The target was prefoldin subunit 6 from a bdelloid rotifer, part of a chaperone that assists protein folding. The site combined a helical face with neighbouring strands and loops, and the binder was a nanobody. All structures and outcomes here were computed, and none was measured.

Target sequence: MAPDLNKKLEDEVEKYRLTQNEMKKFVTQQQQLFITKTENDFVKQEFENLDSDSVIYKLVGPVLVKQELGEGKETVEKRLVYCEGELKRLAALMKDTEKKLEIHREVIAKIQQQIAANK

Starting nanobody: QVQLQESGGGLVQPGGSLRLSCAASGLFFGYNYLSWYRQAPGKERELVATTALSFDITQYADSVKGRFTISRDNAKNTVSLQMNSLKPEDTAVYYCNLNRLRASFVFAYWGQGTQVTVSS

The two are predicted to dock like this:
């Protein structure tokens, strides 16, 4: 009957906790993408301030490779497009996850009220 | 834009001293390697001294150890090379170099050079 209201509460709290853990993973990914985007935004600005005679290298593993200016710019643009796309995708996932967290909080509150009423 | 300008070259007798300066316009020396190179007539450009801003590390070519000292003034955005006990073999055009590493790219900047002549 009042059948395991404590059990129902435990189950919903666990669902809430798992959803919180998903949100934490998304936040961590977002932070890493933002750092990467910011660094490549700075590099894009430095490329724009170079003249045609400037010498650029790219670090590939342990090796410096002379880099043509146009290829370097293209690499940075590709990195920025990827970061922006992933940030947009994460924003949508985080919005959906926030809705799930709200639903779990509402269910937990109802169960807690039922437990209090039975006492 | 990073621009580098060397100064302080000139004519000096053997055993004399000179102090070279390199001024960088408007930029942090952040994660940069600052170096002095020299090129004598008919010879390849060679590294003389280098310093890493963030680690307070210096290195010198064997031919100048104990005679040359690299230093920097972050407030004035300059790097200097104190050259003592100068020899005719030190005669060269001296170049300032800055290498900036960011996001896997290395941006190399060079000054115009300053002539050092050691002659009796």
């Amino acid at each position: 009957m009042a059948p395991d209201l404590n059990k129902k509460l435990e189950d919903e709290v666990e669902k809430y906790r798992l959803t919180q853990n998903e949100m934490k993973k998304f936040v961590t990914q977002q932070q890493q993408l933002f750092i990467t985007k910011t660094e490549n935004d700075f590099v894009k600005q430095e490329f724009e301030n170079l003249d045609s005679d400037s010498v650029i290298y790219k670090l590939v593993g342990p090796v410096l490779v002379k880099q043509e200016l146009g290829e370097g710019k293209e690499t940075v643009e590709k990195r920025l497009v990827y970061c922006e796309g992933e940030l947009k995708r994460l924003a949508a996932l985080m919005k959906d996850t926030e809705k799930k967290l709200e639903i779990h909080r509402e269910v937990i509150a109802k169960i807690q009220q039922q437990i209090a009423a039975n006492k | 834009q990073v621009q580098l300008q060397e100064s302080g070259g000139g004519l000096v007798q053997p055993g004399g001293s000179l102090r070279l300066s390199c001024a960088a316009s408007g930029l942090f020396f952040g994660y940069n390697y600052l170096s002095w190179y020299r090129q004598a007539p008919g010879k390849e450009r060679e590294l003389v001294a280098t310093t890493a801003l963030s680690f307070d590390i210096t290195q010198y070519a064997d031919s100048v150890k104990g005679r040359f000292t690299i230093s920097r003034d972050n407030a004035k955005n300059t790097v200097s090379l104190q050259m003592n006990s100068l020899k005719p073999e030190d005669t060269a055009v001296y170049y300032c170099n800055l290498n900036r590493l960011r996001a896997s790219f290395v941006f190399a900047y060079w000054g115009q050079g300053t002539q050092v002549t050691v002659s009796s």

Residues were numbered sequentially along each chain, without an antibody numbering scheme. Every swap was in the binder.

## Variant 1: S104E

The model could not place the starting nanobody with confidence, so S104, in CDR3, had no known partners. With S104E, predicted affinity rose, and this became the current lead. E104 lay against target K58, made a backbone hydrogen bond with L59 and formed a salt bridge with R79. An acid probably suited these basic neighbours.

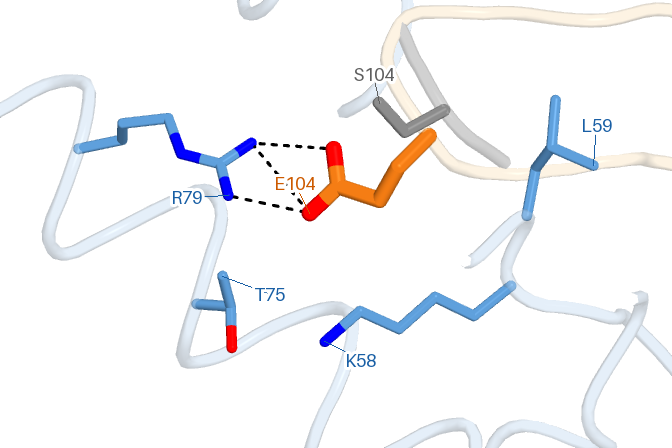
S104E near target K58, L59, T75 and R79, with the old side chain gray, the new one orange and target residues blue. Each close-up shows one of several predicted models, with close polar atoms joined by dashes; the description keeps to bonds found in a majority of the models.

## Variant 2: F55D/A103L

Binder F55, in CDR2, had no stable contact, while A103 hydrogen-bonded through its backbone to target E39. The pair was more likely to bind, by the model, and was kept. D55 stayed clear, but L103 packed against target E39, N40 and V43. Leucine's longer reach may have helped, though neither swap was tested alone.

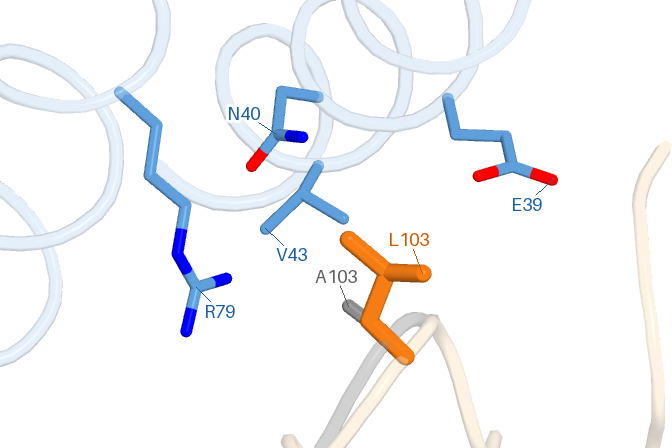
A103L near target E39, N40, V43 and R79.

## Variant 3: V106L/Y109N

In CDR3, V106 touched target Y57 and L64, and Y109 hydrogen-bonded to E46 and leaned on L50. Predicted affinity fell. L106 retained valine's backbone bond to target Y57 but lost the packing there, and N109 was apparently too short to reach. New framework contacts with target V63 and L64 did not compensate.

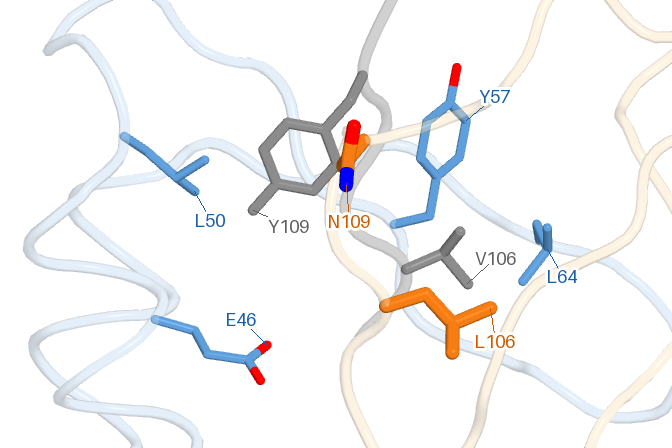
V106L/Y109N near target E46, L50, Y57 and L64.

## Variant 4: L101V/F107Q

Binder L101 rested on target L59, and F107 sat among E46, F47, L50 and I56. This variant was far less likely to bind, by the model, which could no longer settle on a pose. Polar glutamine plausibly suited that oily patch poorly, although L101V may have contributed.

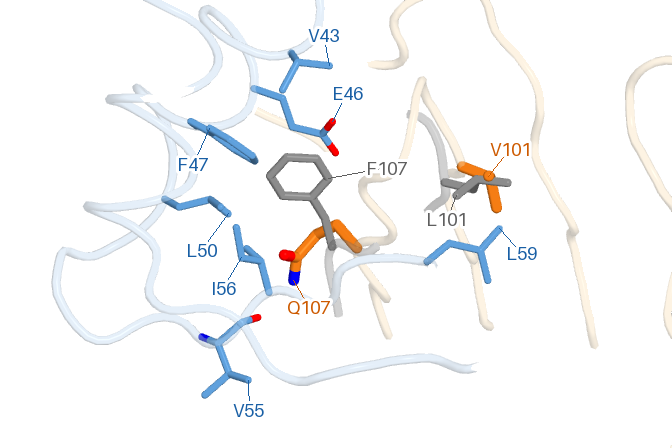
L101V/F107Q near target V43, E46, F47, L50, V55, I56 and L59.

## Variant 5: L101V/L103G/F107W

The same two positions changed, along with L103, which covered target E39, N40 and V43. Predicted affinity dropped. W107 preserved the phenylalanine's contacts, but V101 lost target L59 and G103 only grazed E39. The two smaller residues were the likelier cause.

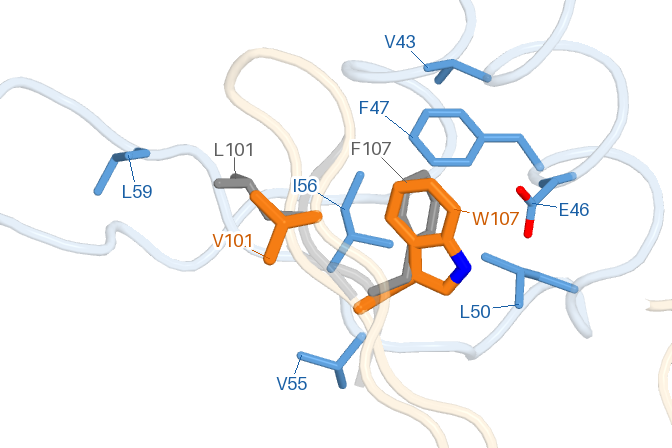
L101V and F107W near target V43, E46, F47, L50, V55, I56 and L59.

## Variant 6: R102L

Binder R102 lay across target F42 and V43 and formed a salt bridge with E46. Predicted affinity was essentially unchanged, and the current lead stayed. L102 touched only target E46, suggesting that this salt bridge was dispensable.

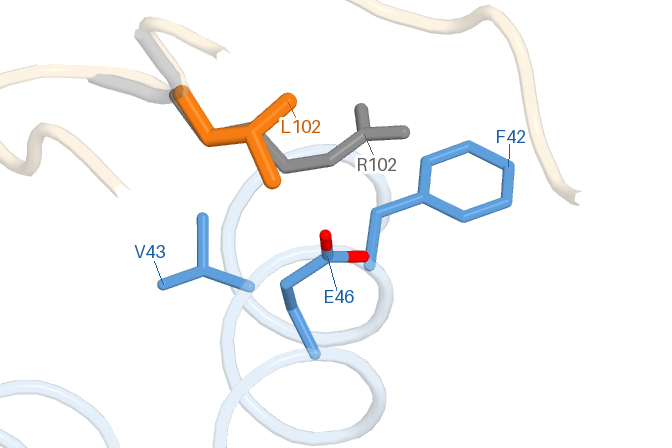
R102L near target F42, V43 and E46.

## Variant 7: N32D

N32, in CDR1, had no lasting contact with the target. The variant was about as likely to bind, by the model, and was set aside. D32 also stayed off the interface, and binder V106 lost packing against target Y57 and L64 at no evident cost.

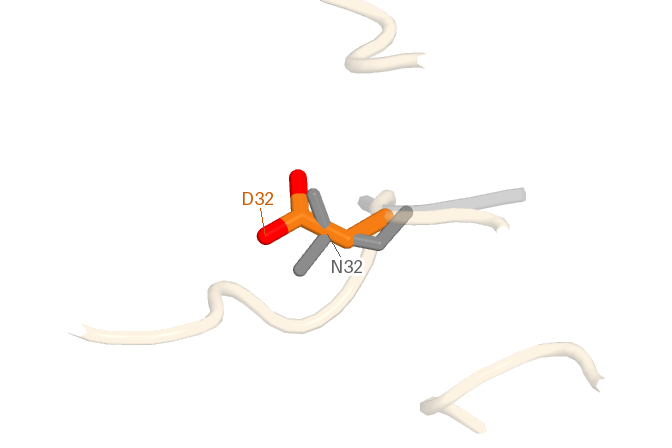
N32D, with no target residue close enough to draw.

## Variant 8: R102L/A108P

R102L, at the arginine bridging to target E46, came with a swap of A108, whose backbone hydrogen-bonded to target V55. Predicted affinity rose, giving a new lead. L102 touched target V43 and E46, and P108 exchanged the hydrogen bond for packing on V55, I56 and Y57. Since R102L alone was neutral, proline probably made the difference, through nonpolar contact or a stiffer loop.

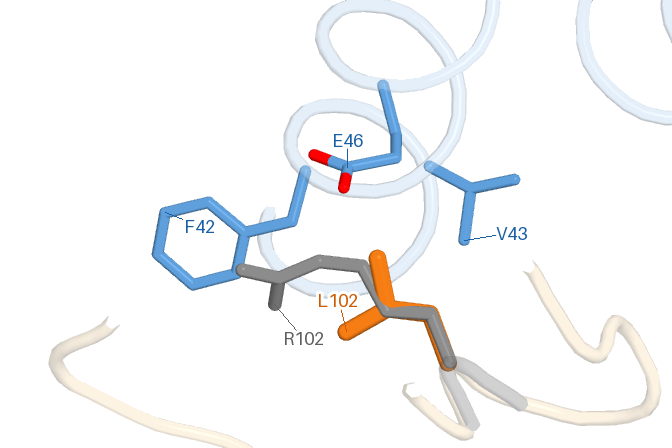
R102L near target F42, V43 and E46.

## Variant 9: F29L/A52L/F105I

Binder F29 touched target F42, A52 had no regular partner, and F105 nestled among target V43, F47, Q67, G72 and V76. The result was less likely to bind, by the model. Neither new leucine engaged the target, and I105 reached only F47 and I56. Isoleucine probably could not fill the ring's space.

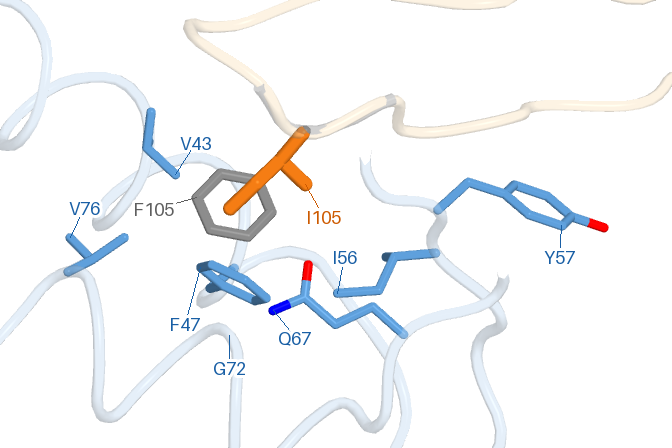
F105I near target V43, F47, I56, Y57, Q67, G72 and V76.

## Variant 10: F29M/L102Y/Y109H

In the current lead, F29 met target F42, L102 met V43 and E46, and Y109 hydrogen-bonded to E46. Predicted affinity declined. M29 lost contact, Y102 kept leucine's partners, and H109 merely brushed target E46, against which binder R100 also stopped packing. A looser hold on that glutamate was one possible explanation.

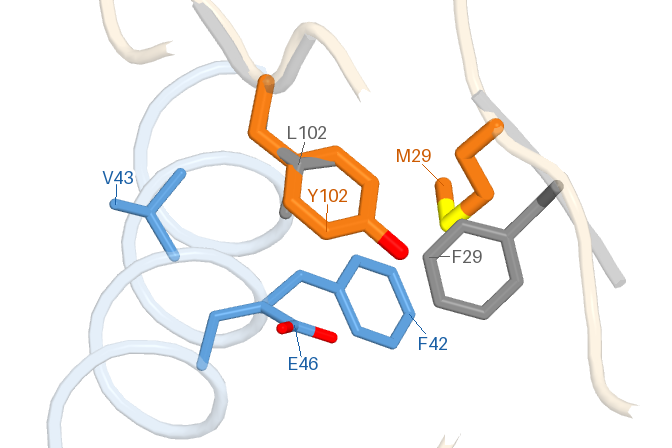
F29M and L102Y near target F42, V43 and E46.

## Variant 11: E104D/F105I

These swaps changed E104, beside target K58, L59 and R79, and F105, in its largely nonpolar pocket. Predicted affinity fell sharply. D104 kept the backbone bond and salt bridge but no longer lay against target K58, and I105 again reached only F47 and I56. Side-chain size seemed to matter, though the loss could not be divided between them.

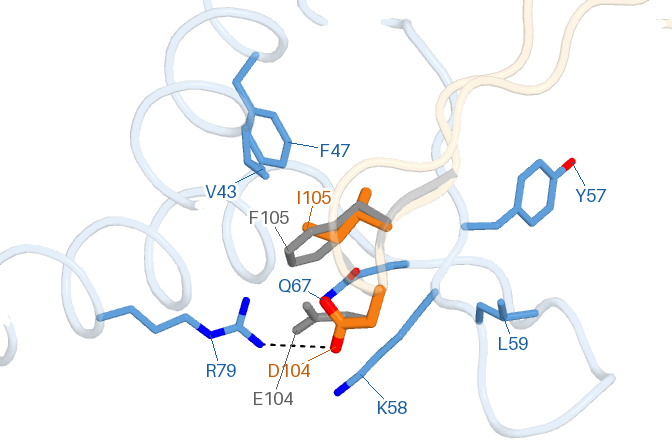
E104D/F105I near target V43, F47, Y57, K58, L59, Q67 and R79.

## Variant 12: F107R

Binder F107 now touched target V43, E46, F47, L50 and I56. Arginine there made the design far less likely to bind, by the model. R107 held only target L50, and binder P108 slipped off V55 and I56. This single swap suggested that the patch needed a hydrophobic side chain, despite the acid nearby.

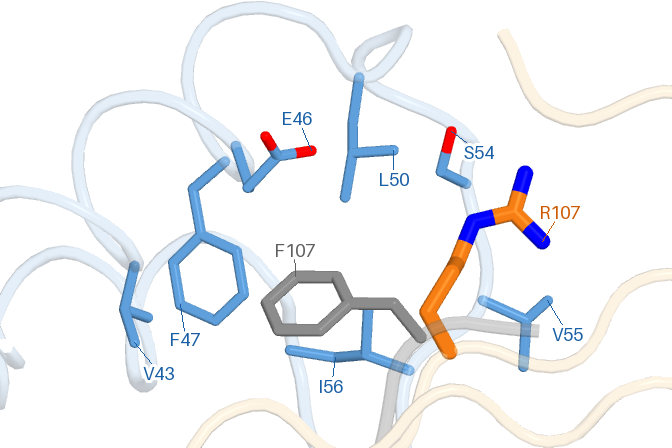
F107R near target V43, E46, F47, L50, S54, V55 and I56.

## Variant 13: F28L/F29L/L101F

In CDR1, F28 had no stable partner and F29 touched target F42, while L101 in CDR3 rested on target L59. Predicted affinity rose, and all three swaps were carried forward. Neither new leucine engaged the target, and F101 only skimmed L59, so the contacts did not explain the gain.

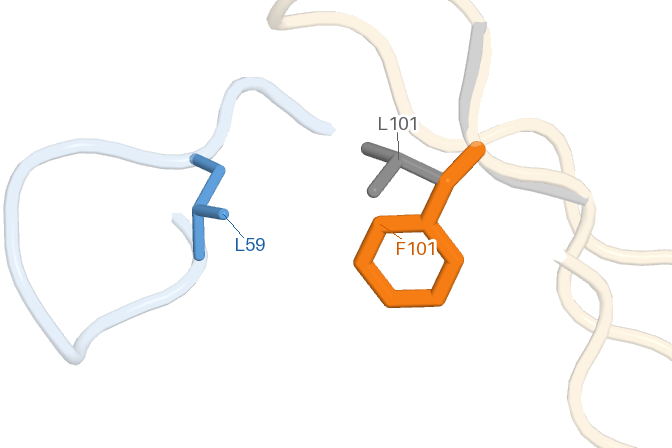
L101F near target L59.

## Variant 14: R100N

Binder R100 packed against target E46 and formed a salt bridge with it. With asparagine, predicted affinity fell steeply. The pose shifted, N100 just grazed target E39 and V43, and binder L102 lost V43 and E46. The long, charged arginine had probably held the loop in place.

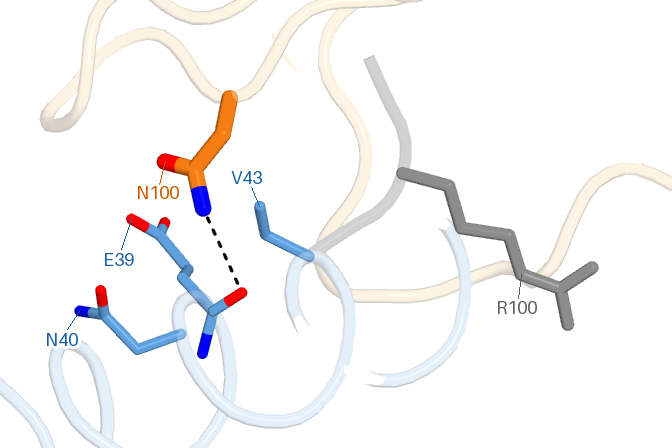
R100N near target E39, N40 and V43, with the old binder laid onto the new pose.

## Variant 15: L102K/L103Y

Binder L102 covered target V43 and E46, and L103 covered E39, N40 and V43. The variant was less likely to bind, by the model. K102 kept only target V43 and formed no salt bridge. Y103 gained hydrogen bonds to target E39 and N40 but lost V43, so polar bonds may have been a poor exchange for leucine packing.

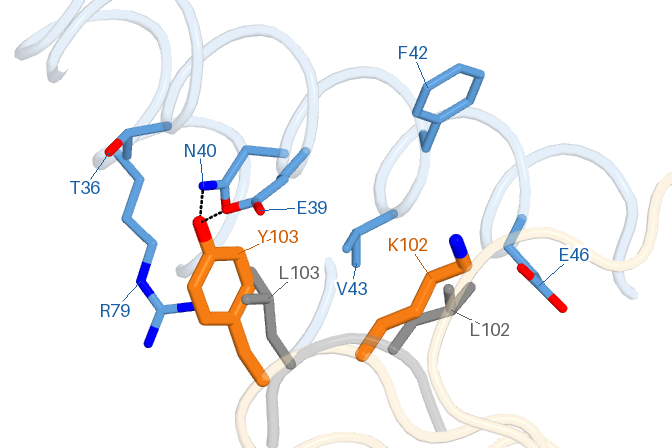
L102K/L103Y near target T36, E39, N40, F42, V43, E46 and R79.

## Variant 16: G30S/Y31N/N32D

None of these three CDR1 residues had a persistent target contact. Predicted affinity rose, and the variant became the current lead. The new residues also stayed off the interface, leaving the gain unexplained by contacts. N32D alone had been neutral in an earlier lead.

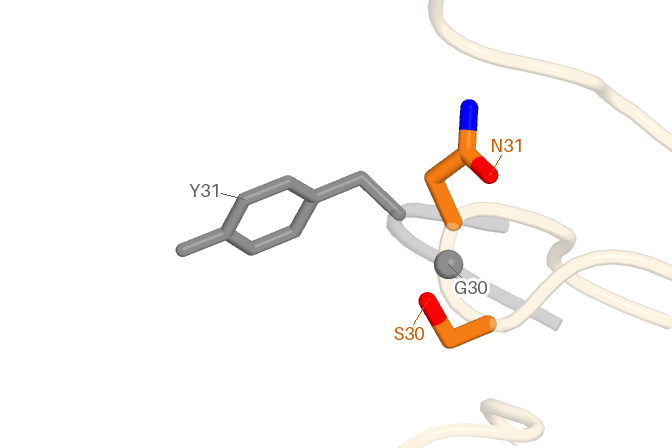
G30S and Y31N, with no target residue close enough to draw.

## The resulting design

The best design carried S104E/F55D/A103L/R102L/A108P/F28L/F29L/L101F/G30S/Y31N/N32D. By the model, it was far more likely to bind than the start, with moderate confidence in its interface.

Final nanobody: QVQLQESGGGLVQPGGSLRLSCAASGLLLSNDYLSWYRQAPGKERELVATTALSDDITQYADSVKGRFTISRDNAKNTVSLQMNSLKPEDTAVYYCNLNRFLLEFVFPYWGQGTQVTVSS

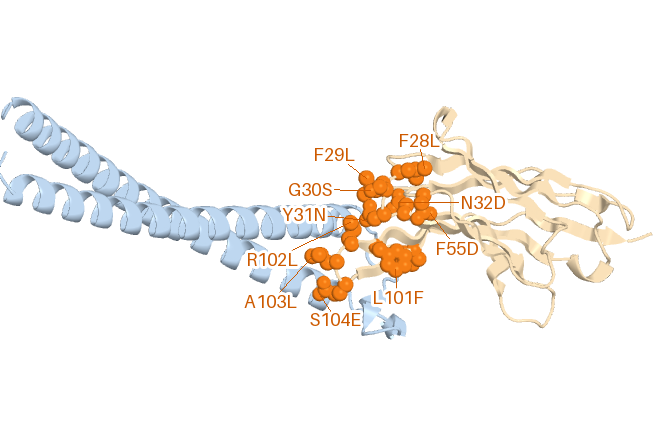
The final complex, with the target pale blue, the binder pale orange and side chains that differ from the start as orange spheres.

CDR3 carried nearly the whole interface. The predictions favored aromatic rings at binder positions 105 and 107, filling the hydrophobic surface around target F47. They favored arginine at 100 and tyrosine at 109 to hold target E46, and glutamate at 104 beside target K58 and R79. Leucine suited 103 and was tolerated at 102. Binder V106 and E104 made backbone bonds to the target's strand, and P108 added packing beside them.

The predictions disfavored a polar or charged residue at 107 and the loss of R100. Shrinking 103, 104, 105 or 109 also accompanied lower predicted affinity, though always alongside other swaps.